# Swap by swap: a nanobody against acyl carrier protein

The target is acyl carrier protein from Paenibacillus: MNQNNLSQDINIIRELISSLSEPSRSIDSITTELAIENDLGIDSLQFIRFILEAEERLNRNIFNVENIAEIVTVGDIFELIQK

The starting nanobody, numbered sequentially along its chain, is: QVQLVESGGGSVQAGGSLRLSCAASGYDFRILIAGWFRQAPGKEREGVAALNVRGGIAYYADSVKGRFTVSLDNAKNTVYLQMNSLKPEDTALYYCAAHVEEYDDSGNLISSSYWGQGTQVTVSA

In silico complex, binder last:
Amino acid sequence: MNQNNLSQDINIIRELISSLSEPSRSIDSITTELAIENDLGIDSLQFIRFILEAEERLNRNIFNVENIAEIVTVGDIFELIQK
Amino acid sequence: QVQLVESGGGSVQAGGSLRLSCAASGYDFRILIAGWFRQAPGKEREGVAALNVRGGIAYYADSVKGRFTVSLDNAKNTVYLQMNSLKPEDTALYYCAAHVEEYDDSGNLISSSYWGQGTQVTVSA
């Protein structure tokens, strides 16, 4: 993965998380240690939306049944993108 | 390799009902997650209802709970959204989306996400 594409992909992920968070957060406040549900308030429906919109915007198939179940934090998502 | 086609949209008065269909077509695939999303003019796309097929668990936005029901007919690979007690606030372009398990050109099992083109729902006061 070249660095320009990775930076763009990380920004897309932050934008989606920012828009889906409850309460909403700025893109700059989306740090790797934040828990998707417990810290960001992204419930199961919003997380399903995230998966589908992320793959659409990234034009990448990065999520599967096994890794979806293991995602807890923003950092977990960034690790999937870097693979 | 999978196509999603929505139908069943239209115009209805407040309090009415509509049933949206999302037909998935393709070769040798299985729906894992299916959902309905909507976008009203000037607003961001939002989740309406989704179904995790393996567990049979449905999820709903608070604004539609008790009024909308998502379901899947596995034999037809068709996802439905039954919309009752419609309100003008439900007016939007409704999209079907699915996360599927399918085979790539090399025969490897992969997961992929697909979106439909949308069907318009208009609810008049």

Every structure and every effect on binding described here is predicted by computation, not measured.

## Mutant 1: D28S, R30S, S111G

D28S and R30S remove charges from the binder's CDR1 loop, where neither residue holds a steady target contact. S111G removes a CDR3 side chain that rests against target N64.

Predicted binding is essentially unchanged, so the starting design remains the current lead. Neither new serine engages the target, and G111 only brushes target N61, F63 and N64. None of the three original side chains appears essential.

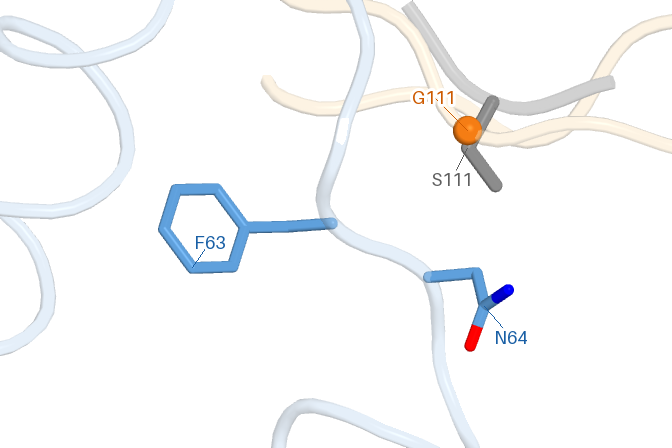
S111G beside target F63 and N64, with the old side chain in gray, the new residue in orange and the target in blue. Only one of the repeated predictions is pictured each time, with dashes for its possible hydrogen bonds; some don't hold up in repeat predictions, and the text doesn't count them.

## Mutant 2: S111G

Here S111G comes alone, taking away the serine's contact with target N64.

By the score, this mutant is about level with the current lead, and it is not kept. The glycine grazes target E55, N61 and F63. Serine probably contributes little here, or glycine's flexibility makes up for its loss.

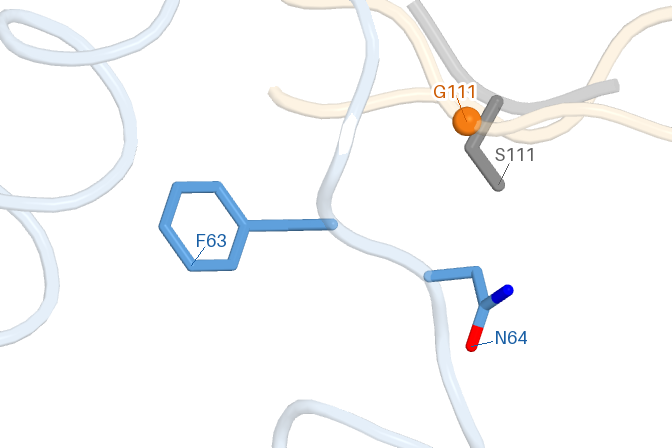
S111G with target F63 and N64.

## Mutant 3: R54K, Y59W, S111R

In CDR2, R54K changes an arginine that skims target V65, and Y59W enlarges a ring lying against target S44, L45 and I48. S111R puts a long, positive side chain in place of the serine beside target N64.

The mutant is expected to be a weaker binder. It cannot be placed reliably on the target, so its contacts are unknown. Extra bulk at 59 or 111 is a possible cause.

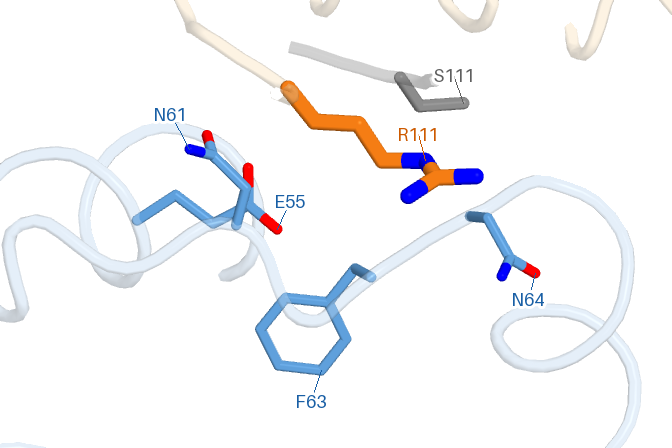
S111R with target E55, N61, F63 and N64.

## Mutant 4: G55E

G55E adds an acidic side chain in CDR2, where the glycine has no lasting contact with the target.

This swap is predicted to improve binding greatly, and the mutant becomes the current lead. The new glutamate has no steady partner on the target either, so contacts do not explain the gain. An effect on loop shape or overall charge is conceivable.

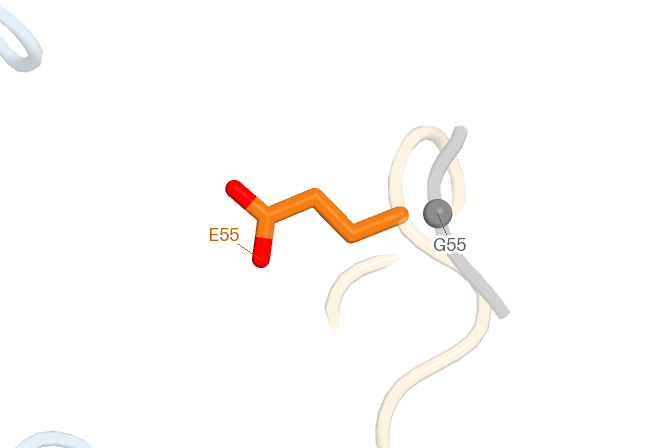
G55E on the binder, with no target residue near enough to draw.

## Mutant 5: R54Y, A97N, A98M

R54Y puts a ring where arginine brushes target V65. In CDR3, A97N and A98M enlarge two alanines, the first packed against target L52 and the second just reaching it.

By the score, the result is far inferior to the current lead, and no dependable binding arrangement emerges. Polar asparagine may suit the greasy leucine poorly, though the other swaps could share the blame.

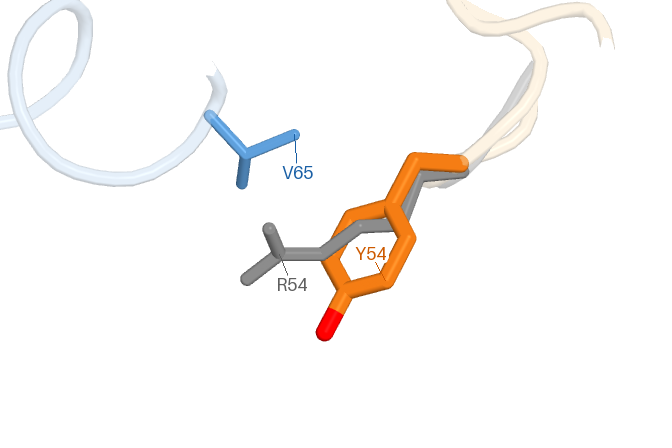
R54Y near target V65, with the mutant overlaid on the earlier design's pose.

## Mutant 6: R54V, A98F, S111N, S113Y

R54V and A98F alter light contacts with target V65 and L52, respectively, and S111N alters the packing against target N64. S113Y replaces a serine that sits against target E55 and hydrogen-bonds to it through both backbone and side chain.

Together, the swaps are predicted to impair binding severely. The modelled complex is too uncertain to yield contacts, but a tyrosine plausibly cannot fit where serine approaches the glutamate so closely.

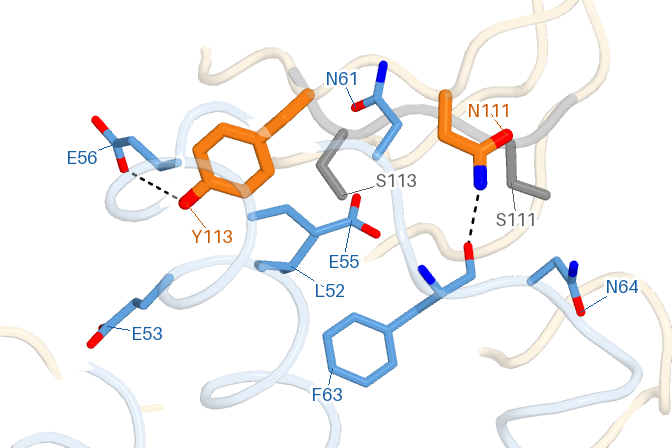
S113Y and S111N with target L52, E53, E55, E56, N61, F63 and N64.

## Mutant 7: S113E

S113E changes only the serine that hydrogen-bonds to target E55.

This mutant is expected to be a much weaker binder, and it finds no convincing position on the target. With a single swap, the loss can be assigned to position 113. Glutamate is longer than serine, lacks its hydroxyl donor and brings negative charge toward target E53, E55 and E56, any of which could matter.

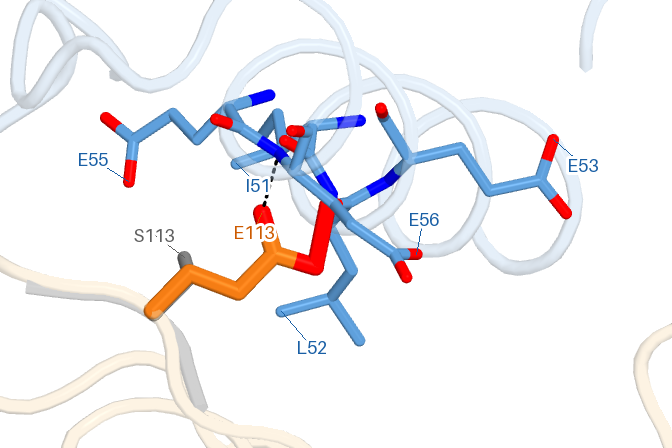
S113E with target I51, L52, E53, E55 and E56.

## Mutant 8: L32I, H99W, S111G, S113F

L32I reshapes a side chain touching target V65. H99W replaces a histidine that lies against target F63 and hydrogen-bonds to its backbone and to target E55. S111G and S113F replace the serines at target N64 and E55, respectively.

The combination is far inferior by the score, with no trustworthy complex to inspect. Large rings at 99 and 113 probably crowd a region that depends on close hydrogen bonds.

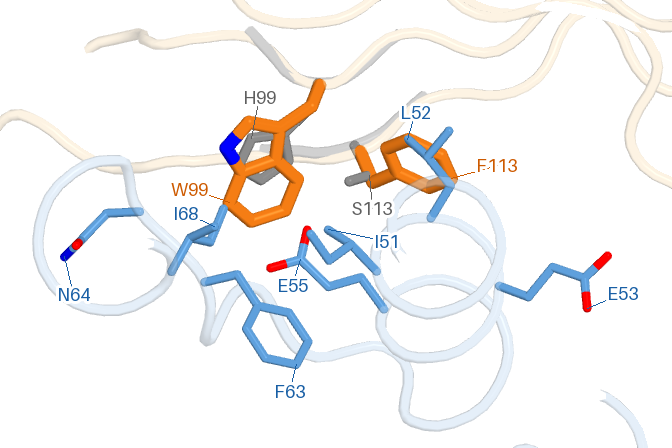
H99W and S113F overlaid on the earlier design's pose, near target residues including L52, E55 and F63.

## Mutant 9: Y59W, A98S, S112T

Y59W widens the ring covering target S44, L45 and I48, and A98S adds a hydroxyl at the edge of target L52. S112T branches a serine that hydrogen-bonds to target N61.

A much weaker binder is expected, and its placement is unresolved. Both mutants carrying Y59W have lost ground, which casts suspicion on tryptophan's size, although neither tests it alone.

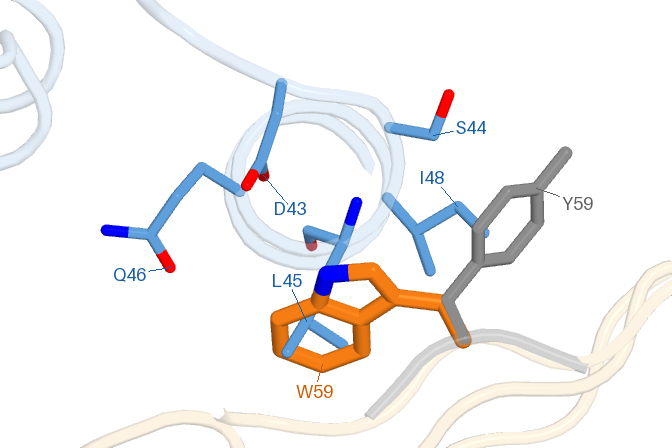
Y59W overlaid on the earlier design's pose, with target D43, S44, L45, Q46 and I48.

## Mutant 10: I31F, R54S, S111G

I31F changes a CDR1 residue with no steady target contact. R54S shortens the arginine that grazes target V65, and S111G removes the side chain against target N64.

These swaps are predicted to improve binding, and all three join G55E in the current lead. F31 and S54 make no lasting contact, G111 lightly touches target E55, N61, F63 and N64, and binder S112 loses its hydrogen bond to target N61. The contacts do not account for the gain. Since S111G alone was neutral earlier, the other swaps or the combination may be responsible.

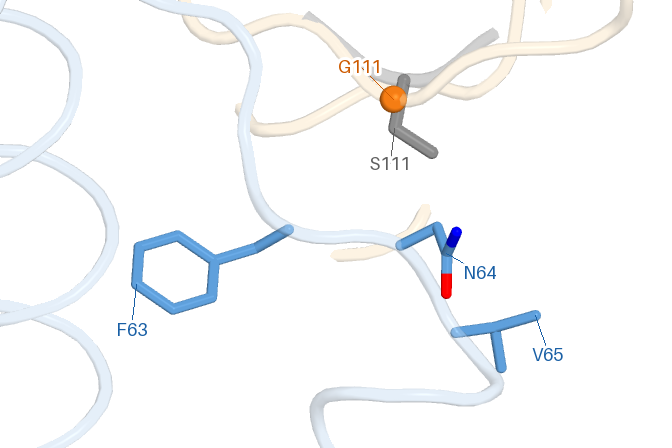
S111G with target F63, N64 and V65.

## Mutant 11: A50S, S54N, S113L

A50S adds a hydroxyl to a CDR2 alanine resting on target I48, while S54N changes a residue without a steady partner. S113L makes the serine bonded to target E55 larger and hydrophobic.

By the score, this mutant is far inferior, and its contacts cannot be modelled with confidence. Leucine's side chain cannot hydrogen-bond to glutamate, a likely cost, and added polarity beside target I48 may be another.

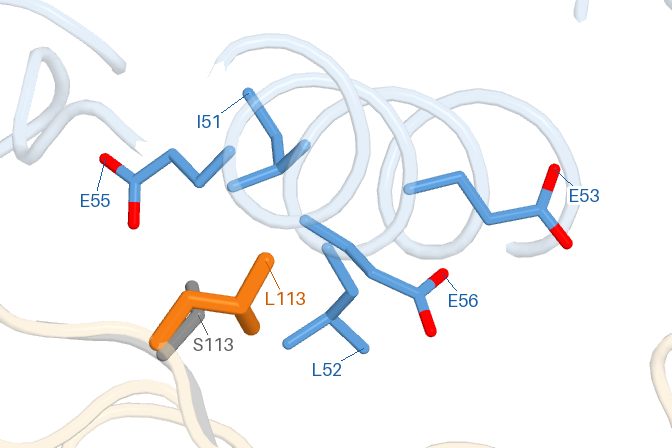
S113L overlaid on the earlier design's pose, with target I51, L52, E53, E55 and E56.

## Mutant 12: F31L, H99L, V100A

F31L and V100A shrink residues that do not consistently touch the target. H99L replaces the histidine that packs against target F63 and bonds to its backbone.

The set is predicted to impair binding sharply. L99 only skims target I51, L52, E55, F63 and I68. Binder A97 loses its packing against target L52, while binder S113 and I110 gain packing against target L52 and N61, respectively. The histidine's lost hydrogen bond and fit seem the likeliest cause.

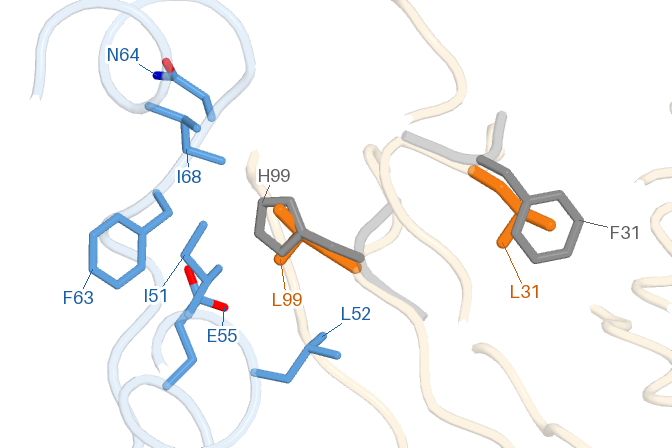
H99L and F31L with target I51, L52, E55, F63, N64 and I68.

## Mutant 13: L32I, A97G, A98I, S113T

L32I changes a leucine that now only brushes target V65. A97G removes a methyl group packed against target L52, and A98I enlarges its neighbor, which hardly reaches that leucine. S113T adds a methyl to the serine bonded to target E55.

The mutant is expected to be a stronger binder and becomes the current lead. T113 keeps both hydrogen bonds to target E55 and adds packing against target L52, which G97 and I98 touch only lightly. I32 settles against target V65, and binder S112 and the backbone of G111 gain hydrogen bonds to target N61.

Threonine plausibly suits this spot by offering a hydroxyl to the glutamate and a methyl to the leucine, but its share of the gain is not isolated.

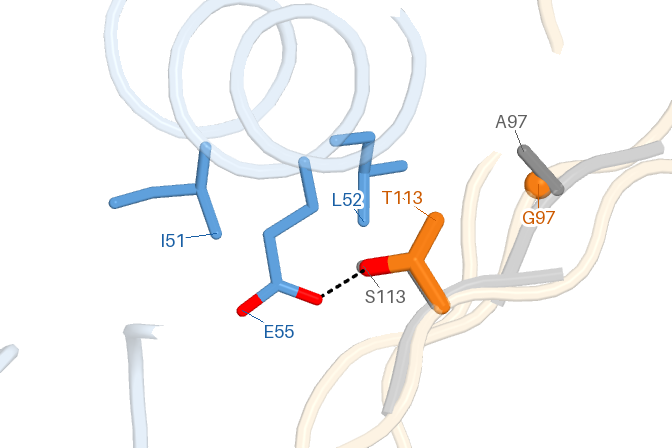
S113T and A97G with target I51, L52 and E55.

## Mutant 14: Y59N, H99Y, T113Y

Y59N removes the ring over target S44, L45 and I48. H99Y and T113Y put tyrosines in place of the residues that hydrogen-bond to target F63 and E55, respectively.

The result is far inferior by the score and has no credible docked arrangement. Lost hydrophobic cover at 59 and crowding at 99 and 113 could each contribute.

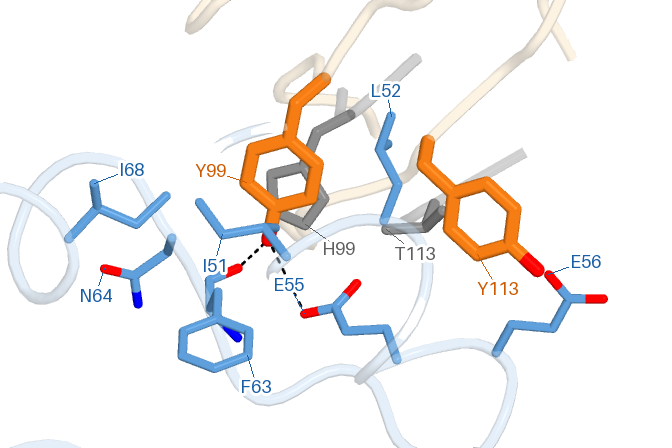
H99Y and T113Y among target residues including L52, E55, F63 and I68.

## Mutant 15: I32W, Y59I, I110V

I32W enlarges the residue against target V65, and Y59I replaces the tyrosine spanning target S44, L45 and I48. I110V trims a CDR3 side chain that just reaches target N61.

This mutant is expected to be a far weaker binder. W32 spreads over target N64, V65 and I68, but I59 keeps only target S44 and L45, and V110 has no steady contact. Binder H99 gains a hydrogen bond to target E55, while T113 loses its backbone bond to that residue and both bonds to target N61 disappear. The broader contact at 32 apparently cannot offset these losses, and might help cause them.

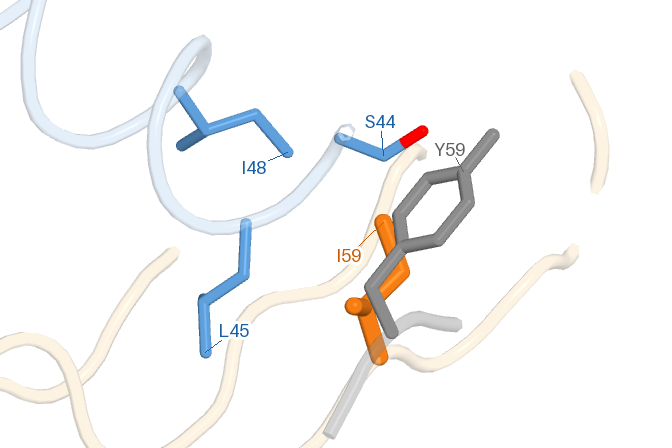
Y59I with target S44, L45 and I48.

## Mutant 16: R30K

R30K keeps the positive charge of a CDR1 arginine in glancing contact with target V65.

The swap is predicted to impair binding. Lysine makes no steady contact, and the backbones of binder G111 and T113 lose their hydrogen bonds to target N61 and E55. New packing appears between binder I33 and target I51 and L52, and between binder L109 and target N64. This suggests that a conservative swap at the rim can shift how the whole binder sits.

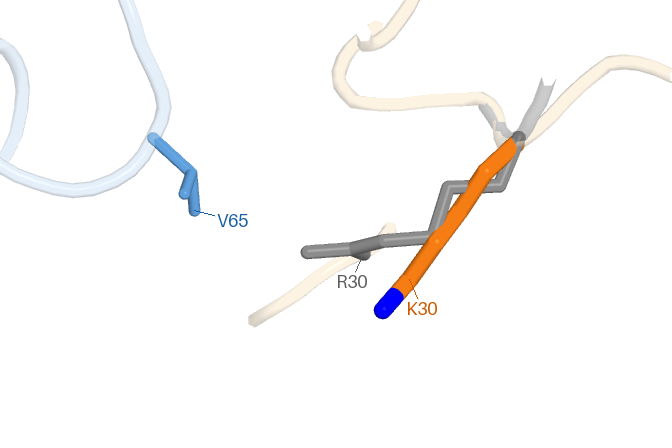
R30K with target V65.

## Mutant 17: Y59M, I98P, I110M, S112Y

Y59M substitutes a flexible chain for the ring on target S44, L45 and I48. I98P and I110M change residues that graze target L52 and N61, respectively, and S112Y replaces a serine bonded to target N61.

A much weaker binder is expected, with no well-defined position on the target. Proline may distort the backbone at the base of CDR3, though the changes at 59 and 112 are also suspects.

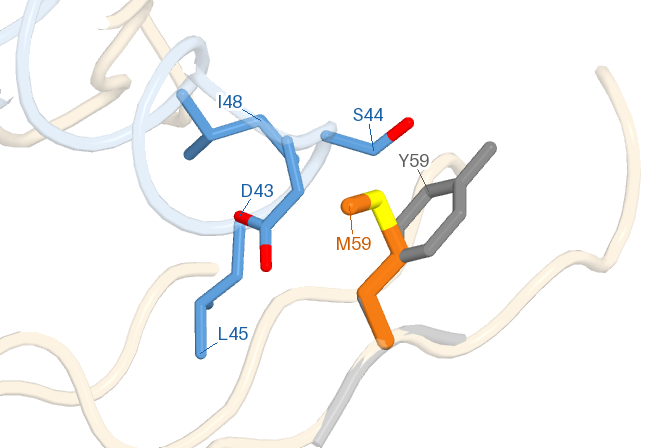
Y59M overlaid on the earlier design's pose, with target D43, S44, L45 and I48.

## Mutant 18: G97A

G97A restores the original alanine where glycine lightly touches target L52.

Predicted binding stays about the same, and the current lead keeps its glycine. Alanine also only brushes target L52, while binder W115 gains a hydrogen bond to that residue's backbone. Either small residue seems acceptable, so A97G probably did not drive the gain in mutant 13.

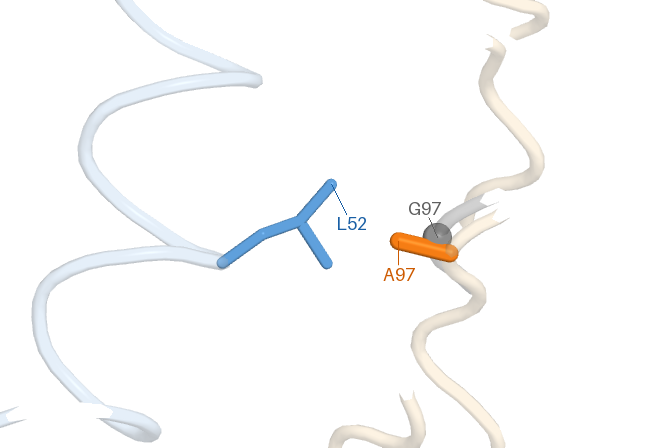
G97A with target L52.

## Mutant 19: S112Q

S112Q lengthens the polar side chain that hydrogen-bonds to target N61.

By the score, the mutant is inferior to the current lead. Glutamine still bonds to target N61, but the backbone of binder G111 no longer does. The longer side chain may hold the loop too far out to form both bonds.

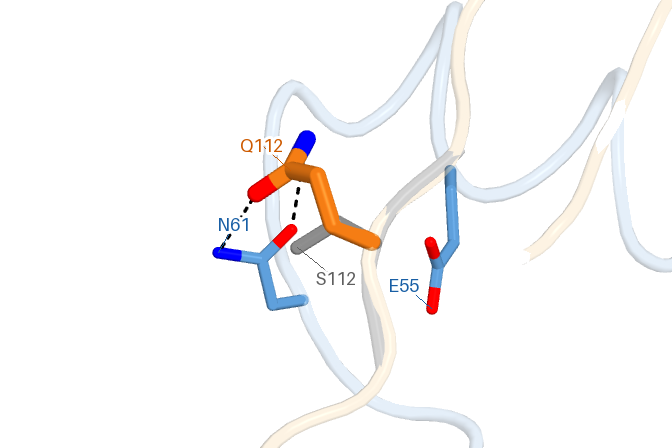
S112Q with target E55 and N61.

## What this target wants from a binder

The best design overall is mutant 13, which is expected to be a far stronger binder than the start. It carries I31F, L32I, R54S, G55E, A97G, A98I, S111G and S113T, and its interface is predicted with confidence.

Its sequence is: QVQLVESGGGSVQAGGSLRLSCAASGYDFRFIIAGWFRQAPGKEREGVAALNVSEGIAYYADSVKGRFTVSLDNAKNTVYLQMNSLKPEDTALYYCGIHVEEYDDSGNLIGSTYWGQGTQVTVSA

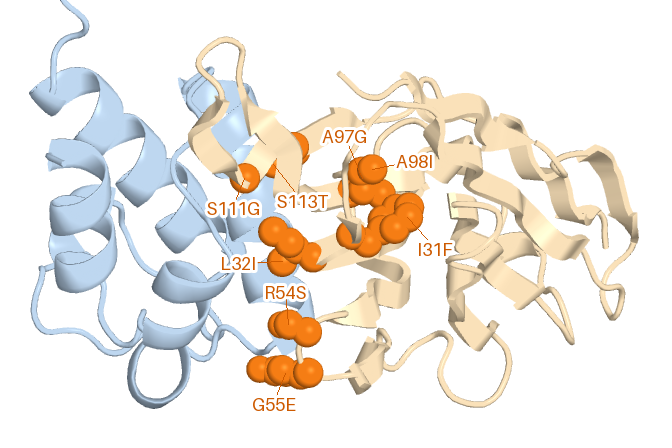
The final complex, with the target pale blue, the binder pale orange and side chains that differ from the start as orange spheres.

The predictions favor hydrophobic cover for the target's helices. Binder Y59 lies over target S44, L45 and I48, with binder I33 and A50 also against I48, and binder I32 meets target V65. From the framework, F37 packs against target R49 and L52, W115 meets target L52, E53 and E56, and R45 forms salt bridges with target E53 and E56. No mutant varies these framework residues, so their value is inferred from contacts.

In CDR3, the predictions favor compact hydrogen-bonding residues: histidine at 99 for the backbone of target F63, serine at 112 for target N61, and threonine or serine at 113 for target E55. Glycine is acceptable at 97 and 111. Outside the main contacts, they prefer glutamate to glycine at binder position 55, for unexplained reasons, and arginine to lysine at 30.

The clearest things to avoid in CDR3 are glutamate at 113 and glutamine at 112, each tested alone. Bulky residues at 113 and replacements for binder Y59 or H99 also fare consistently poorly in the predictions, although that evidence comes only from combined swaps.